Interviewer: The target is a bacterial VOC family protein, with this sequence: MTEKERITGFGGFFFRARDAAKLAAWYDENFGIDPVPSDYDTEPWHQNEGPTVFAPFNEDTAYFGDDKSKSFMLNFRVASLEKMVAQLRGNGNEVTIDPDNPHPNGSFARVYDPEGNPVELWEPQHNRD

The starting design is a 67-residue minibinder: QSPFGDFSPWQLAQAKKILRRLARRNGLLAEVDASLAEFDASGDTSRKAMARVYRKYLKALEELRRR

Predicted starting complex, target first:
Amino acid sequence: MTEKERITGFGGFFFRARDAAKLAAWYDENFGIDPVPSDYDTEPWHQNEGPTVFAPFNEDTAYFGDDKSKSFMLNFRVASLEKMVAQLRGNGNEVTIDPDNPHPNGSFARVYDPEGNPVELWEPQHNRD
Amino acid sequence: QSPFGDFSPWQLAQAKKILRRLARRNGLLAEVDASLAEFDASGDTSRKAMARVYRKYLKALEELRRR
Repeated sequence: MTEKERITGFGGFFFRARDAAKLAAWYDENFGIDPVPSDYDTEPWHQNEGPTVFAPFNEDTAYFGDDKSKSFMLNFRVASLEKMVAQLRGNGNEVTIDPDNPHPNGSFARVYDPEGNPVELWEPQHNRD
Repeated sequence: QSPFGDFSPWQLAQAKKILRRLARRNGLLAEVDASLAEFDASGDTSRKAMARVYRKYLKALEELRRR
């Protein structure tokens, strides 16, 4: 039997924007995600290790919001959902917190970027032993 | 009317696995497995339904520790 080759991780997530520079600045300001470097010698953003979910949804899902032209949703891990929500709201963003938090796998919130892209925030369960 | 809808099948499986792990460590696996069997039989895969299972576990844990 031949051993299967495997993906080792995400190297990037690329998406279209009406105003790419403005959108990148919004992500930096609100989430601390460094913009793509303009200089070839500058290192790109490094994420912390943690669980990642890769999950296709059926095309009729409402989970990504009402705008069906949005074919995917970013899900970001956060260390403290409470602090991230406060930061986002302090910058003028409307943030919806899952009223059923916490779940066994953690706690969740939803925000939309300035171009209407859905973003989910996930604080993974801490008490795993 | 949760704005978040259902977990994906993978997220749901992860939630169940974590819950069973926690329950095993705290001596409540039988109770949690019974609750998960009821959850599976219900056909309701919503986040709210899973949250109820988790809350029942947390209540049982609190009572166990109070003795």

What is the site like?

Designer: It is mostly loops, around target residues 53–63, 96–105 and 125–129, plus strand residues including F108, A109 and R110. The starting design has no reliable placement on it. All structures and binding changes here are computed predictions, not laboratory measurements.

Interviewer: The first round makes D6M in the binder's opening loop and R47D in helix 3. What happens?

Designer: The pair is predicted to weaken binding. Neither version has a trustworthy pose, so contacts cannot explain it. The start remains the working design.

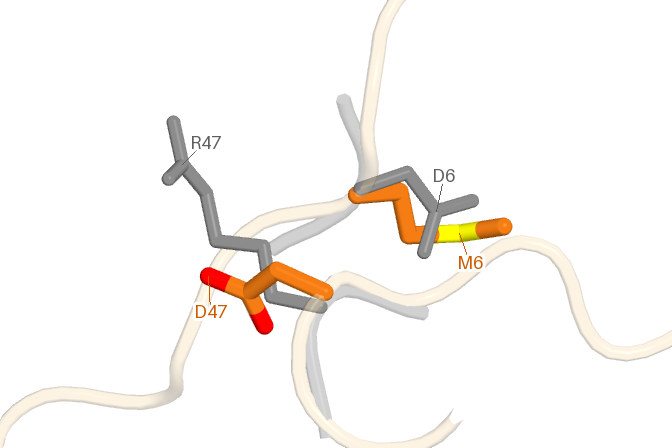
R47D and D6M, with old side chains gray and new ones orange; target residues, blue in these close-ups, are too distant to appear here. Only one of the repeated predictions is pictured each time, with dashes for its possible hydrogen bonds; the text follows the consensus of the predictions, so the two can differ.

Interviewer: What about L22I in helix 1 with Y54F in helix 3?

Designer: Predicted binding is reduced. One replacement moves a branch toward the backbone and the other removes a hydroxyl, but there is still no dependable interface to interpret. Neither is kept.

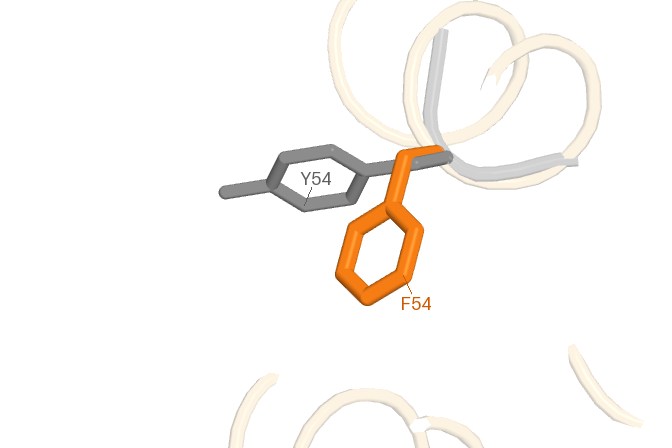
Y54F, with no target residue near enough to draw.

Interviewer: And F4M in the opening loop with A15D in helix 1?

Designer: These are predicted to strengthen binding greatly, and a defined pose appears. Binder M4 lies against the target's D98, F108, A109 and R110, and its backbone hydrogen-bonds to R110. Binder D15 touches the target's P104 and hydrogen-bonds to the backbone of N105. Flexible methionine may settle where a rigid ring cannot, though the two replacements share the credit. This becomes the working design.

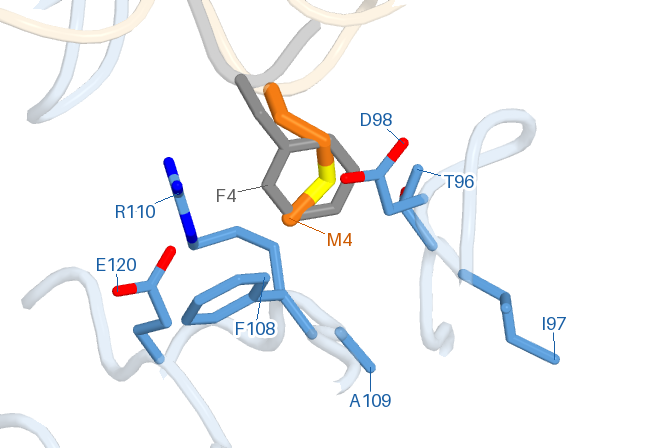
F4M beside target D98, F108, A109 and R110.

Interviewer: How do I18K and R25Q, both in helix 1, fare?

Designer: They are predicted to impair binding and are dropped. Lysine keeps isoleucine's contacts with target P104 and N105 and adds Q125, while glutamine gives up arginine's faint contact with target residues 127–129. Elsewhere, binder F7 leaves target F108. A charge may suit the surface by that proline less well than a hydrocarbon does.

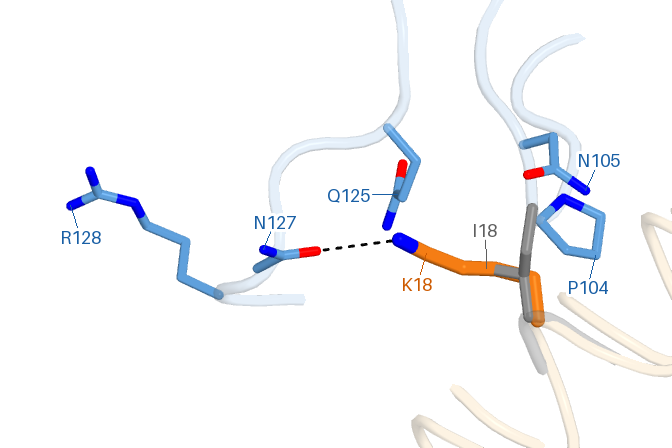
I18K near target P104, N105 and Q125.

Interviewer: Suppose Y54F is paired with L19F in helix 1?

Designer: Predicted binding is reduced, so both are set aside. Binder position 19 touches target P104 either way. The ring at binder position 54 still rests on target P102, H103 and P104, but loses its hydrogen bond to Q125. The missing hydroxyl is a plausible cause, though the added bulk at 19 could contribute.

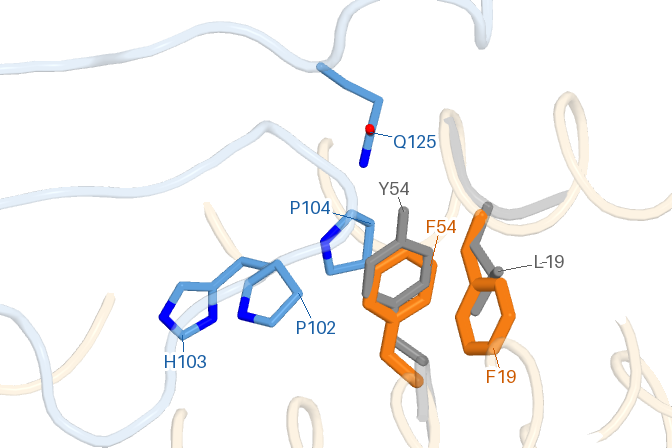
Y54F and L19F with target P102, H103, P104 and Q125.

Interviewer: What comes of I18Y with R21D, also in helix 1?

Designer: The pair is predicted to weaken binding sharply, and the pose becomes unreliable. In the working design, which stays, I18 sits on target P104 and N105, while R21 only grazes R128. Tyrosine may be too bulky, and aspartate may be unwelcome near target D129.

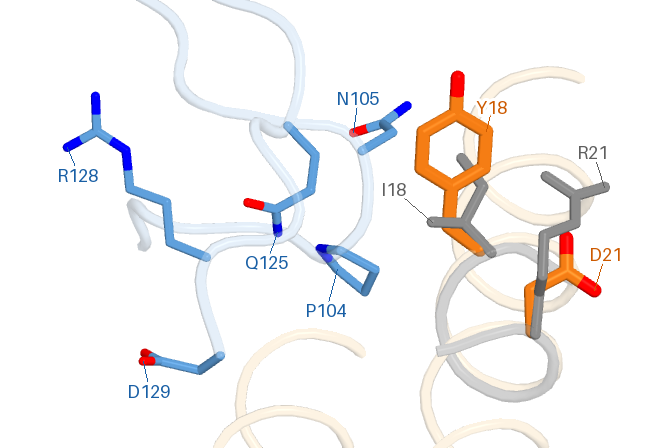
I18Y and R21D near target P104, N105, R128 and D129.

Interviewer: And R25D alone?

Designer: Predicted binding is essentially unchanged, and the replacement is not adopted. Arginine only brushes target N127, R128 and D129, and aspartate makes no lasting contact. Tolerating a charge reversal suggests this position matters little here, which points toward I18K as the costlier partner of R25Q.

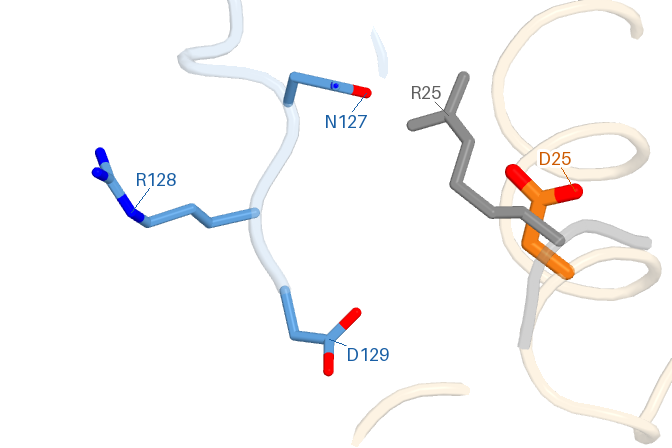
R25D near target N127, R128 and D129.

Interviewer: What does I18D with R21W do?

Designer: Predicted binding is greatly reduced, with no credible pose, so the working design stands. A short, charged aspartate is probably a poor substitute for isoleucine against target P104, although the large tryptophan near target R128 could also be responsible.

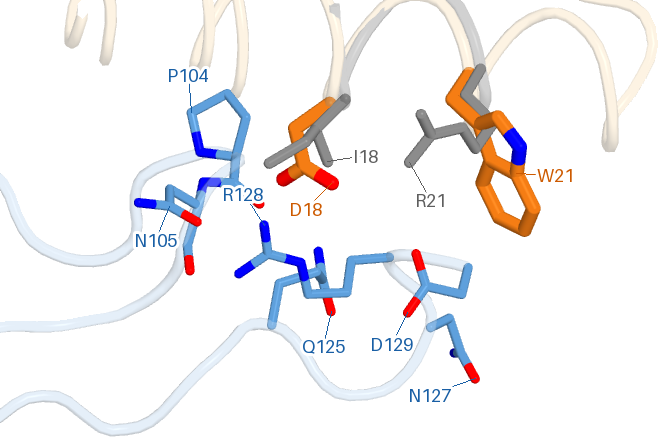
I18D and R21W, overlaid on the earlier pose, with target P104, N105, R128 and D129.

Interviewer: In the opening loop, what about P3D and M4E?

Designer: They are predicted to impair binding severely and are discarded. Binder P3 had rested on target T96 and P99, and M4 on the strand around F108. Now no placement is dependable. Two carboxylates near target D98 may be repelled, and they replace nonpolar packing surface.

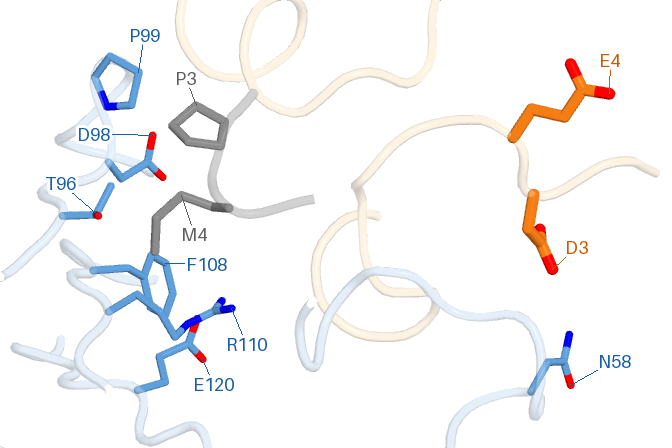
M4E and P3D, overlaid on the earlier pose, with target T96, D98, P99, F108 and R110.

Interviewer: How about F7V in that loop with K48M in helix 3?

Designer: Predicted binding is much reduced, and the pose is uncertain again. Valine probably lacks the reach of binder F7, whose ring meets target H103 and F108. Methionine removes the positive charge that binder K48 holds beside target D100. Either loss could matter, and neither replacement stays.

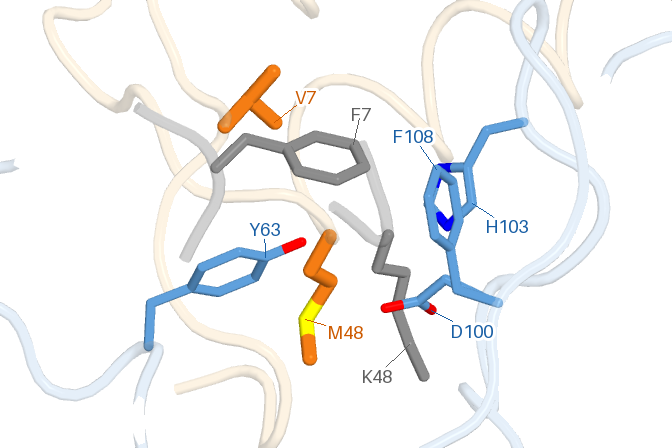
F7V and K48M with target Y63, D100, H103 and F108.

Interviewer: And a round with D15S and I18R?

Designer: It is predicted to weaken binding markedly, so the working design holds. Serine still touches target P104, but hydrogen-bonds to the side chain of N105 instead of its backbone. Arginine keeps target P104 and trades N105 for Q125. Both alter the hold on the same loop, so their effects cannot be separated.

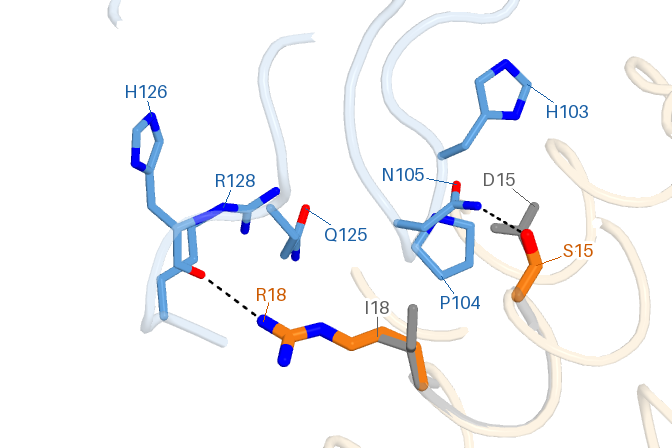
I18R and D15S with target P104, N105 and Q125.

Interviewer: What does S8E do in the opening loop?

Designer: It is predicted to improve binding and joins the working design. Glutamate keeps serine's contact with target F57 and adds a hydrogen bond to N58, presumably through its longer reach. Binder W10 also gains target A55 and F57, and binder Q14 bonds to target N105, although binder F7 slips off target F108.

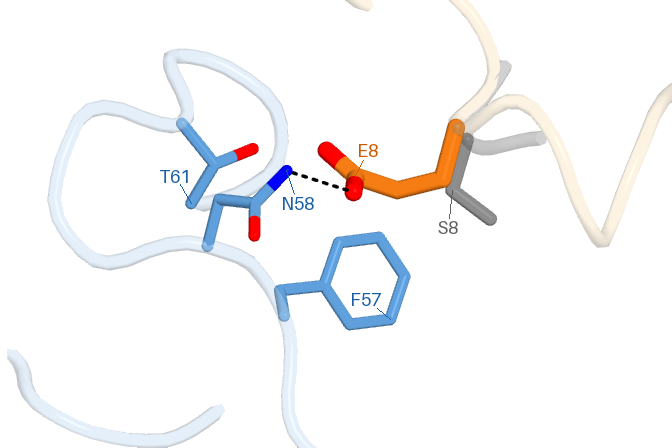
S8E beside target F57, N58 and T61.

Interviewer: What about L22M in helix 1 with R47K in helix 3?

Designer: Predicted binding is improved, and both are carried forward. Methionine keeps leucine's contact with target N127 and exchanges Q125 for P104. Lysine preserves the salt bridge to target D98 and adds contact with H103, while binder F7 regains target F108. The slimmer side chains may fit more closely, but neither can be credited alone.

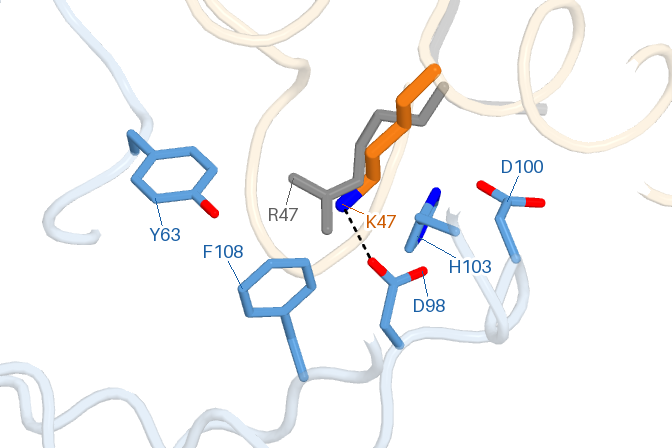
R47K among target D98, D100, H103 and F108.

Interviewer: How do Q11I and I18T, in helix 1, compare with that?

Designer: They are predicted to impair binding heavily and are not kept. Binder position 11 touches target F57 either way. Threonine gains a hydrogen bond to target N105 but loses R128, and binder M22 and R25 both let go of target N127. The new polar contact apparently cannot offset a looser hold on the target's tail.

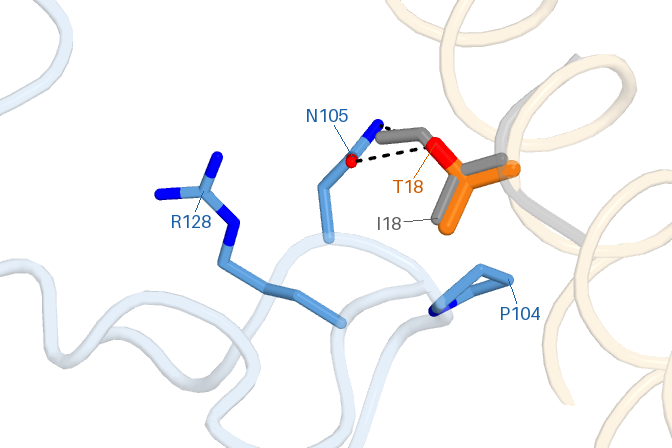
I18T with target P104, N105 and R128.

Interviewer: And D15Q with R55H in helix 3?

Designer: Predicted binding is sharply reduced, so both are dropped. Like serine, glutamine bonds to the side chain of target N105 instead of its backbone. Histidine keeps arginine's bond to the backbone of target D100 but swaps N101 for P102. Binder F7 also loses target Y63 and F108, and binder R21 loses target D129, suggesting a disturbance across the interface.

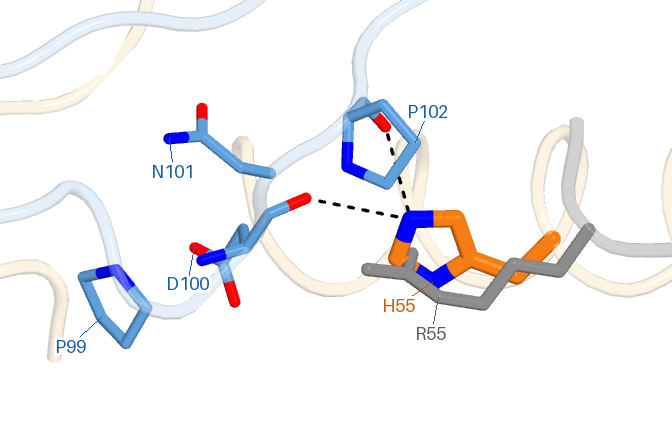
R55H beside target D100, N101 and P102.

Interviewer: What happens with M4V alone?

Designer: It is predicted to weaken binding greatly, leaving no reliable pose, so methionine stays. Here the effect belongs to one position. M4 spans target T96, D98, F108, A109 and R110, and short, branched valine probably cannot cover that surface. Being hydrophobic seems insufficient.

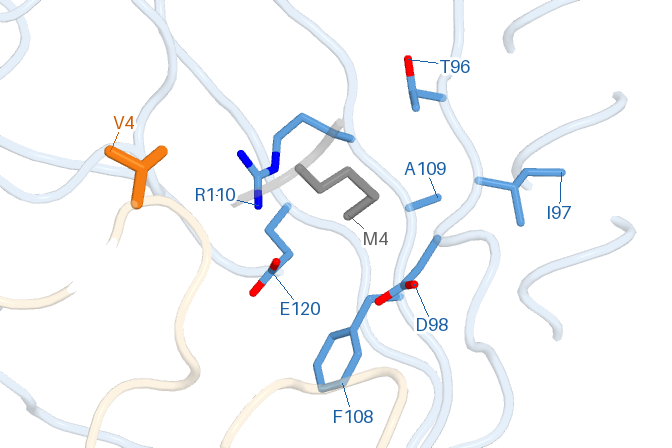
M4V, overlaid on the earlier pose, with target T96, D98, F108, A109 and R110.

Interviewer: What if I18T comes with P3L?

Designer: Predicted binding is reduced, and the working design is retained. Leucine abandons proline's contacts with target T96 and P99, only skimming R110 and Y112. Threonine keeps all of isoleucine's neighbors this time and bonds to target N105. The loss is milder than with Q11I, so the partner replacement evidently matters.

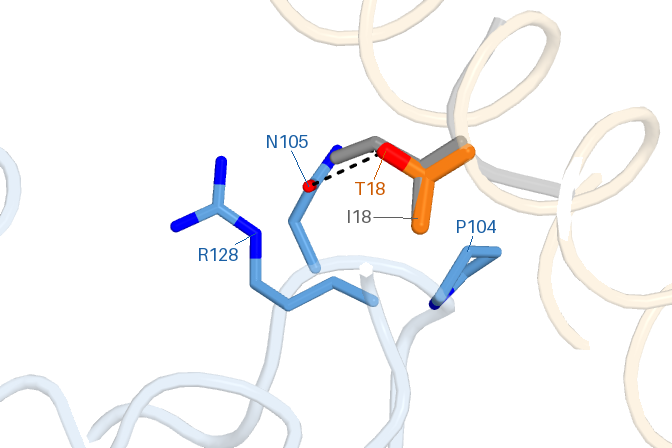
I18T next to target P104, N105 and R128.

Interviewer: And M4N?

Designer: It is predicted to impair binding, though less than valine, and is not taken up. Asparagine keeps the backbone hydrogen bond to target R110 and adds one to the backbone of T96, but loses D98, F108 and A109. Those bonds may preserve the pose without making up for methionine's packing.

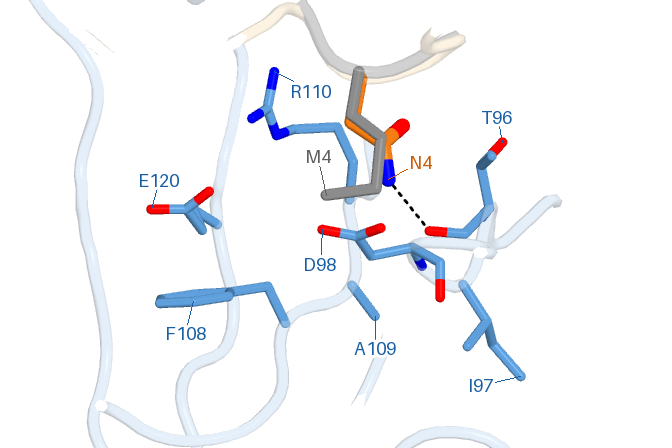
M4N with target T96, D98, F108, A109 and R110.

Interviewer: Which design comes out best overall?

Designer: The one carrying F4M, S8E, A15D, L22M and R47K. Its modelled interface is confident, and its predicted binding is greatly improved over the start. Its sequence is: QSPMGDFEPWQLAQDKKILRRMARRNGLLAEVDASLAEFDASGDTSKKAMARVYRKYLKALEELRRR

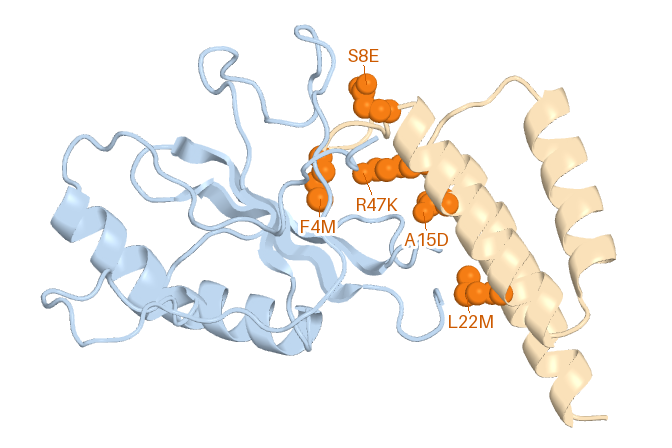
The final complex, with the target pale blue, the binder pale orange and side chains that differ from the start as orange spheres.

Interviewer: So what does this target want from a binder?

Designer: The predictions most clearly favor a long, flexible, nonpolar methionine at binder position 4, against the target's strand at F108–R110. Around it they favor proline at 3, an aromatic ring at 7, and glutamate at 8, which joins W10 on target F57.

For the target's loop at P104 and N105, they favor binder D15 bonding to the backbone, with hydrophobic I18, L19 and M22 packed alongside. In helix 3 they favor lysines at 47 and 48 facing target D98 and D100, tyrosine at 54 bonding to target Q125, and arginine at 55 reaching the target's backbone.

They disfavor short or acidic side chains at binder position 4, charged, polar or bulky ones at 18, and trading packing for an extra hydrogen bond. Outside positions 4 and 8, though, these preferences rest on paired replacements or modelled contacts and are less certain.